User: The target is a PEP-utilizing enzyme from Bacillota, possibly a single domain of it: MPLTGQGRRNGRILTRPEDGDQLQPGEILVTSTTNIGWTPLFPKAAAIVTDVGAPLSHAAIVARELGIPVVVGCGDATAKLVTGDRIVVDGGQGTVRILEKIRESEDQTES

The starting nanobody, numbered sequentially along the chain, is: DVQLVESGGGLVQPGGSLRLSCAASESIAGFKLMAWYRQGPGEQRELVAVILRSGTPDYADSVKGRFTISRDNAKNMVYLLMSNLRPEDTAVYYCNRDWGGPWGQGTQVTVSS

The predicted pose of the binder on its target:
């Protein structure tokens, strides 16, 4: 994923591949680990980020074959990020940066 | 949108074999992956096998060693060769692409004595 094409790169945190309908094209998929059940979601994603994994993990191999930036083994990406955070993934550097945290602005007053 | 038509299902005895076919209405060479899913009675649709554009396959644990996915880009076909079939393989089988597009009608596979 080149930074020059990132526009609005929102993170999408999923815990199960069955929730894959929630992933919008061009979002960054963030999850703990992946297996075959996740593979059909990879083409929708602009990048893949996992908490667990090694350079030769299934996620890293599949993402590389598909030409999708991937960072595996982040440790706590799913704990630090929430869906809607704007993030940048650099697969070459192995980094994930938060550009902007989603802002909760629900100031509920009696109406 | 691409249209996908599944065929090749039928009634087969346990231990038998079937080859499912998936015909696409347009070239599949550009699709990043193709996949087979199945849905048994009263169950949610589940992933069975995927094949990447590179030709690399992968399988659900329940079918590893018994099923083989392949693709023929020249014919716009994807296949699922099913061997050593078991009653629990009974389902409607669907193919689909990486993302987007509607599901086809599927092809019924029934494994019963």
């Amino acid at each position: 994923m080149p930074l020059t094409g990132q526009g609005r790169r929102n993170g999408r945190i999923l815990t199960r591949p069955e929730d894959g309908d929630q992933l919008q094209p061009g979002e960054i998929l963030v999850t703990s680990t992946t297996n075959i059940g996740w593979t059909p979601l990879f083409p929708k994603a602009a990048a893949i980020v996992t908490d667990v994994g090694a350079p030769l993990s299934h996620a890293a191999i599949v993402a590389r074959e598909l030409g999708i930036p991937v960072v595996v083994g982040c440790g706590d990406a799913t704990a630090k990020l929430v869906t809607g955070d704007r993030i940048v993934v650099d697969g070459g550097q192995g980094t994930v940066r938060i550009l902007e945290k989603i802002r909760e602005s629900e100031d509920q007053t009696e109406s | 949108d691409v249209q996908l038509v599944e065929s090749g299902g039928g009634l087969v005895q346990p231990g038998g074999s079937l080859r499912l076919s998936c015909a696409a209405s347009e070239s599949i060479a550009g699709f990043k992956l193709m996949a087979w899913y199945r849905q048994g009675p009263g169950e949610q649709r589940e992933l069975v096998a995927v094949i990447l554009r590179s030709g690399t396959p992968d399988y659900a644990d329940s079918v590893k060693g018994r099923f083989t996915i392949s693709r023929d880009n020249a014919k716009n076909m994807v296949y699922l060769l099913m061997s050593n079939l078991r009653p629990e393989d009974t389902a409607v089988y669907y193919c689909n692409r990486d993302w987007g597009g509607p599901w086809g009608q599927g092809t019924q596979v029934t494994v019963s004595s």

All structures and effects here are computed predictions, with nothing measured in a lab.

The binder's K32, in CDR1, rests against target P43, and its S54, in CDR2, hydrogen-bonds to target E65. Is K32R with S54H harmful or helpful?

Reply: Harmful, the prediction says. The variant has no reliable placement on the target, so its contacts are unknown. Both side chains grow, but either mutation could be responsible.

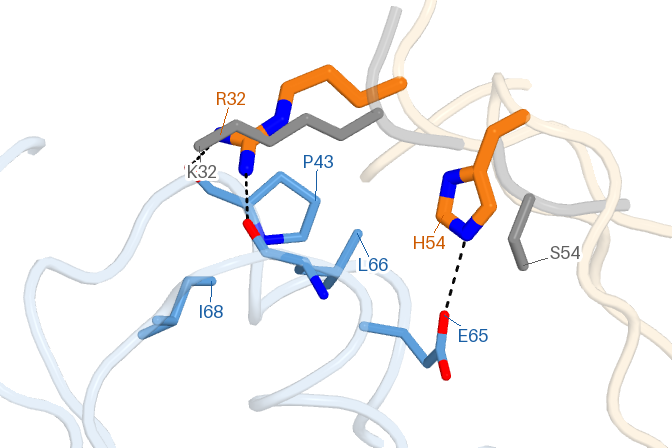
K32R and S54H near target P43, E65 and L66, with old side chains gray, new ones orange and target residues blue. Throughout, dashed lines are the polar contacts of just the one model drawn; the discussion ignores those that don't recur across predictions.

User: Binder L52 lies against target E65, and D98, in CDR3, against target P43. Would L52H with D98E hurt how this binder sticks?

Reply: Yes, it's predicted to hurt, and no dependable complex emerges. A polar ring may be a poor substitute for leucine's hydrophobic packing, though D98E could also contribute.

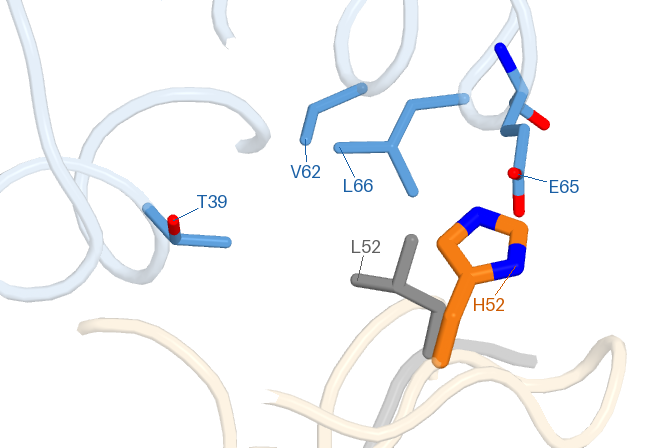
L52H, overlaid on the parent's pose, near target T39, V62, E65 and L66.

User: What is the expected affinity change for S54R with D98G, replacing the serine bonded to target E65 and the aspartate touching target P43?

Reply: None to speak of, so the parent stays. R54 only grazes E65, and G98 only grazes target P40. Binder W99 shifts from target P25, P43 and K44 to P17, E18 and G20. Either the original contacts are dispensable or the new ones compensate.

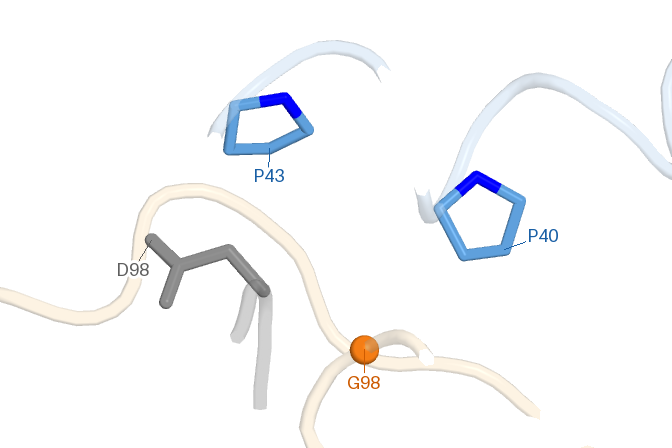
D98G near target P40 and P43.

User: Tighter or looser binding after L52P with Y59R? The binder's leucine packs against target E65, while its tyrosine just brushes target I36.

Reply: Looser, by prediction, with no trustworthy pose. Proline is shorter than leucine and lacks a backbone NH, so it might disturb CDR2, but its effect can't be separated from Y59R's.

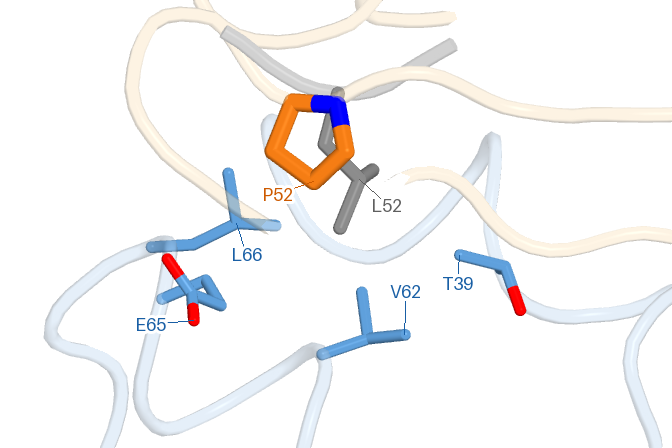
L52P near target T39, V62, E65 and L66.

User: Binder V50 sits against target I36 and T39, and L52 against E65. Is the V50M, L52M variant a weaker or stronger partner?

Reply: Weaker, it appears from the model, which can't place it with confidence. Methionine is still hydrophobic, so shape may matter here as well as greasiness.

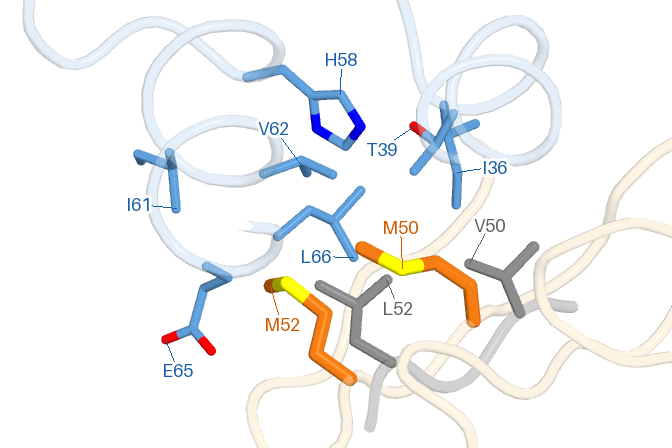
V50M and L52M near target I36, T39, V62 and E65.

User: Binder T56 hydrogen-bonds to target E65. Binder D58 touches target I36 and hydrogen-bonds to H58. Is T56Y with D58W harmful or helpful?

Reply: Predicted to be harmful, and the binding pose becomes uncertain. Two small polar residues give way to large rings, which could crowd the interface and disrupt those bonds.

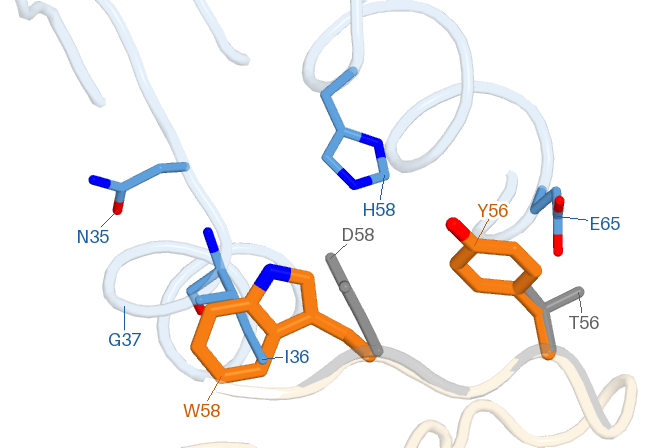
T56Y and D58W, overlaid on the parent's pose, near target I36, H58 and E65.

User: Binder K32 touches target P43, and W99 lies against P25, P43 and K44. Would K32Y with W99M hurt binding?

Reply: Yes, it's expected to, and no convincing pose is found. Losing the broad aromatic face at binder position 99 is a plausible cause, although K32Y may share the blame.

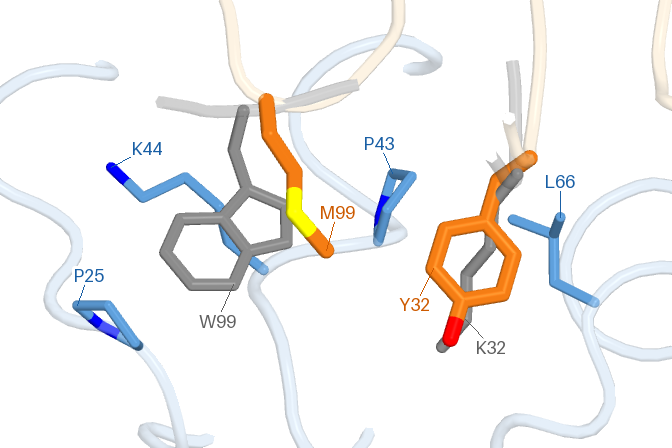
K32Y and W99M near target P25, P43, K44 and L66.

User: What is the expected affinity change for K32P with L33Y? In the binder, K32 meets target P43, and L33 meets T39, P40 and P43.

Reply: A large predicted increase, and this variant becomes the parent. P32 keeps the contact with P43, and Y33 packs against P40 and P43. Binder D98 and W99 leave P43, and W99 also gives up P25, settling against target G20, P40 and L41.

Aromatic rings pack well against prolines, and P32 may stiffen CDR1. The gain could come from either mutation, or from the repositioning of W99 that accompanies them.

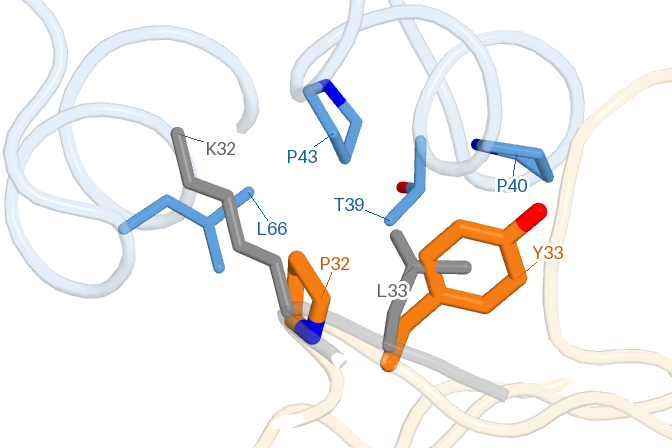
K32P and L33Y near target T39, P40, P43 and L66.

User: In the new parent, P32 sits on target P43, and T56 both touches and hydrogen-bonds to target E65. Tighter or looser after P32L with T56I?

Reply: Much looser, as modelled, with no reliable pose. The variant gives up both proline's rigidity and threonine's hydroxyl, and either loss could matter.

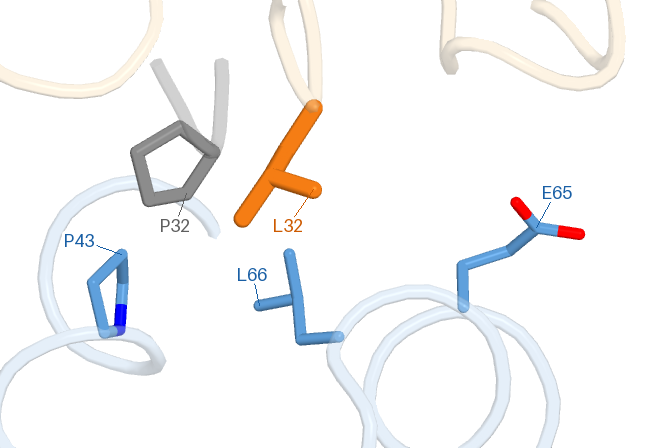
P32L near target P43, E65 and L66.

User: Binder R53 hydrogen-bonds to the backbone of target L66, and D58 packs against target I36. Is R53F with D58I a weaker or stronger partner?

Reply: Far weaker, the prediction suggests. Two charged residues turn hydrophobic, but with no credible complex to inspect, the cause stays open.

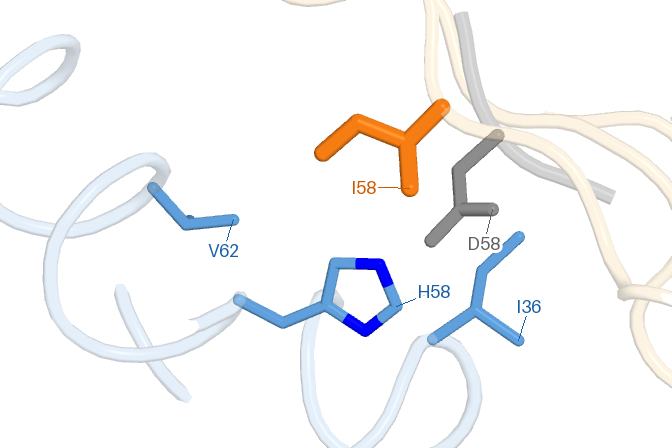
D58I near target I36, H58 and V62.

User: Is D58I harmful or helpful when paired with W99L? Binder D58 touches target I36, while W99 packs against G20, P40 and L41 and hydrogen-bonds to D21.

Reply: Very harmful, by prediction. Binder I58 still touches I36, and L99 keeps P40 and L41, but the G20 contact and D21 bond are gone. Leucine's shorter reach and lack of a side-chain donor probably cost something, though D58I appears in both this losing variant and the previous one.

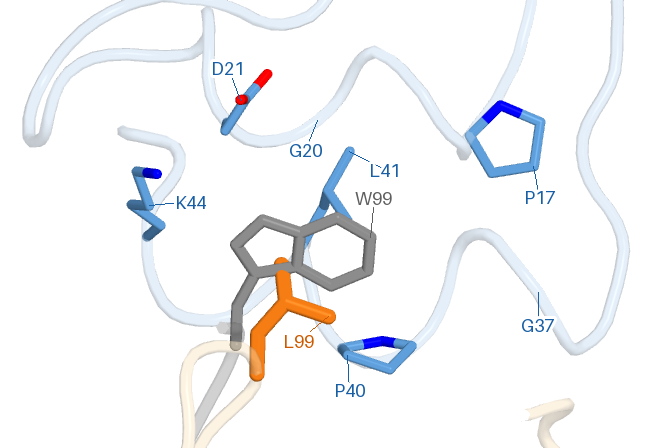
W99L near target G20, D21, P40 and L41.

User: Would S54K with D58G hurt, given that binder S54 bonds to target E65 and D58 leans on target I36?

Reply: Yes, it's predicted to hurt badly. K54 hardly reaches E65, G58 hardly reaches I36, and the binder's framework L47 loses target P40. The added positive charge makes no evident salt bridge, and glycine probably leaves too little packing at I36.

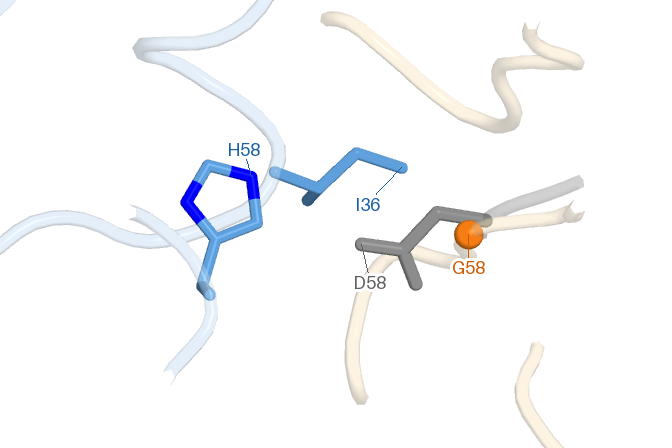
D58G near target I36 and H58.

User: Binder L52 packs against target V62 and E65, and S54 hydrogen-bonds to E65. What is the expected affinity change for L52I with S54D?

Reply: A large computed decrease, and the pose is left unresolved. Aspartate may repel E65, while isoleucine's branching near the backbone may fit less well than leucine.

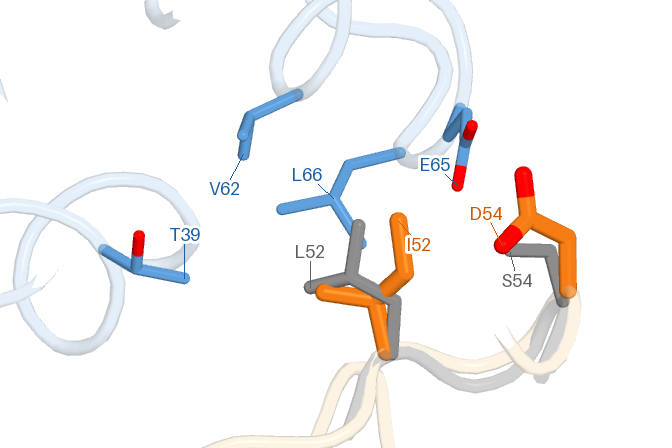
L52I and S54D, overlaid on the parent's pose, near target V62, E65 and L66.

User: Tighter or looser after R53V with S54Y? Binder R53 bonds to the backbone of target L66, and S54 to target E65.

Reply: Tighter, according to the prediction, so this is the new parent. V53 loses the L66 bond and only skims E65 and L66. Y54 packs against E65, and both it and binder G55 use their backbones to hydrogen-bond to that glutamate. The pair may let CDR2 cradle E65 more closely, and the bonds from R53 and the serine prove replaceable.

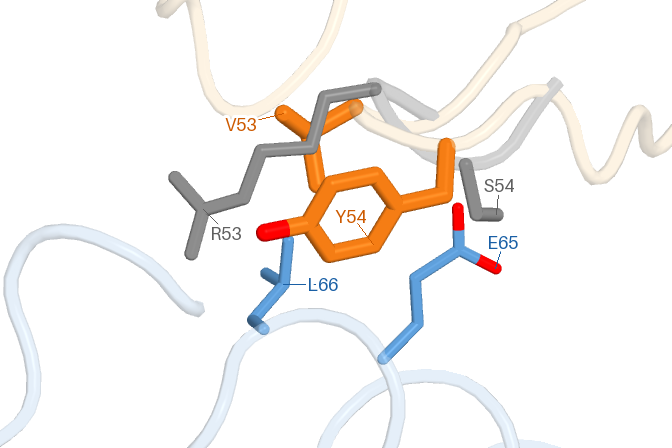
R53V and S54Y near target E65 and L66.

User: Binder T56 bonds to target E65, and W99 contacts G20, P40 and L41 while bonding to D21. Is T56D with W99M a weaker or stronger partner?

Reply: Much weaker, it appears from the model, which offers no firm placement. Aspartate would bring a negative charge close to E65, and methionine has neither tryptophan's ring nor its donor. Either could explain the drop.

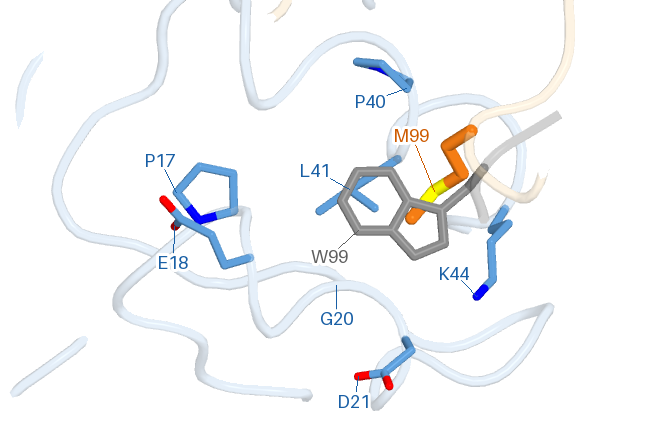
W99M near target G20, D21, P40 and L41.

User: Binder V50 packs against target I36 and T39, and the backbone of G55 bonds to target E65. Is V50F with G55E harmful or helpful?

Reply: Predicted to be very harmful, with no well-defined pose. Phenylalanine may be too large for valine's space. Glutamate could repel E65 or distort a turn that relies on glycine's flexibility.

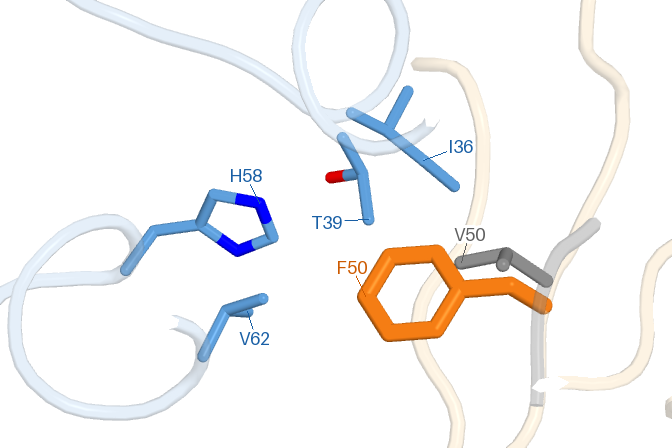
V50F near target I36, T39, H58 and V62.

User: Binder Y59 only brushes target I36, and W99 packs against G20, P40 and L41 and bonds to D21. Would Y59H with W99Y hurt?

Reply: No, it's predicted to help, actually, and the variant becomes the parent. Binder H59 remains marginal at I36. Y99 packs against G20, D21, P40 and L41 and hydrogen-bonds to the backbones of target P17 and G20. Binder V53 now rests on E65. Tyrosine's combination of ring and hydroxyl is the likelier explanation, though neither mutation is tested alone.

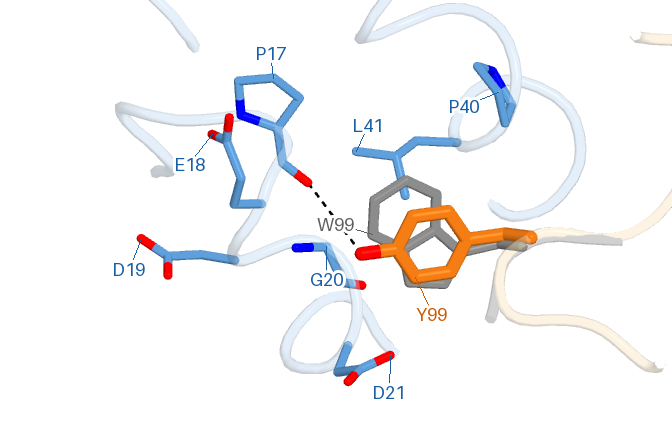
W99Y near target P17, G20, D21, P40 and L41.

User: Which design is best overall, and what does this target want from a binder?

Reply: The best carries K32P, L33Y, R53V, S54Y, Y59H and W99Y. It has a confidently modelled interface and is predicted to bind far better than the starting nanobody: DVQLVESGGGLVQPGGSLRLSCAASESIAGFPYMAWYRQGPGEQRELVAVILVYGTPDHADSVKGRFTISRDNAKNMVYLLMSNLRPEDTAVYYCNRDYGGPWGQGTQVTVSS

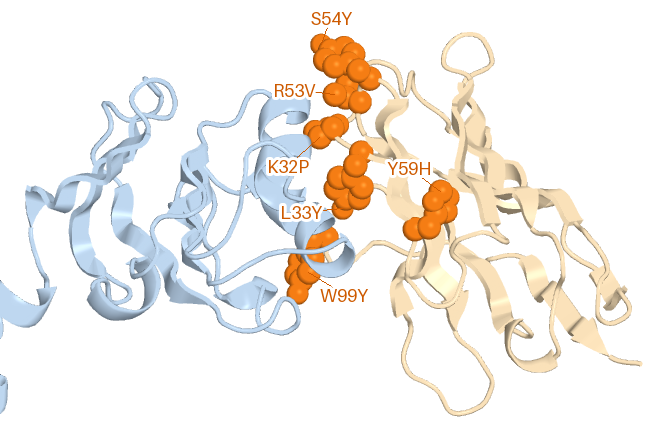
The whole final complex, with the target pale blue, the binder pale orange and side chains that differ from the start as orange spheres.

The predictions favor nonpolar and aromatic cover for the target's helical surface from I36 to P43. Binder P32 and Y33 cover P43, with Y33 also on P40 and P32 reaching L66. Binder L47 packs against I36 and P40, and V50 against I36 and T39. At binder position 99, they favor an aromatic residue that can donate a hydrogen bond, with tyrosine spanning P40, L41 and the stretch from P17 to D21.

Target E65 is the other anchor. The favored CDR2 packs against it with L52, V53 and Y54, and bonds to it through the backbones of Y54, G55 and T56 and the T56 side chain.

Mutations always come in pairs here, so the cautions are inferences. The predictions favor keeping binder L52, T56 and D58, since every variant replacing one fares worse. They argue against enlarging V50, putting leucine or methionine at position 99, and adding acidic residues at positions 54 to 56, beside target E65.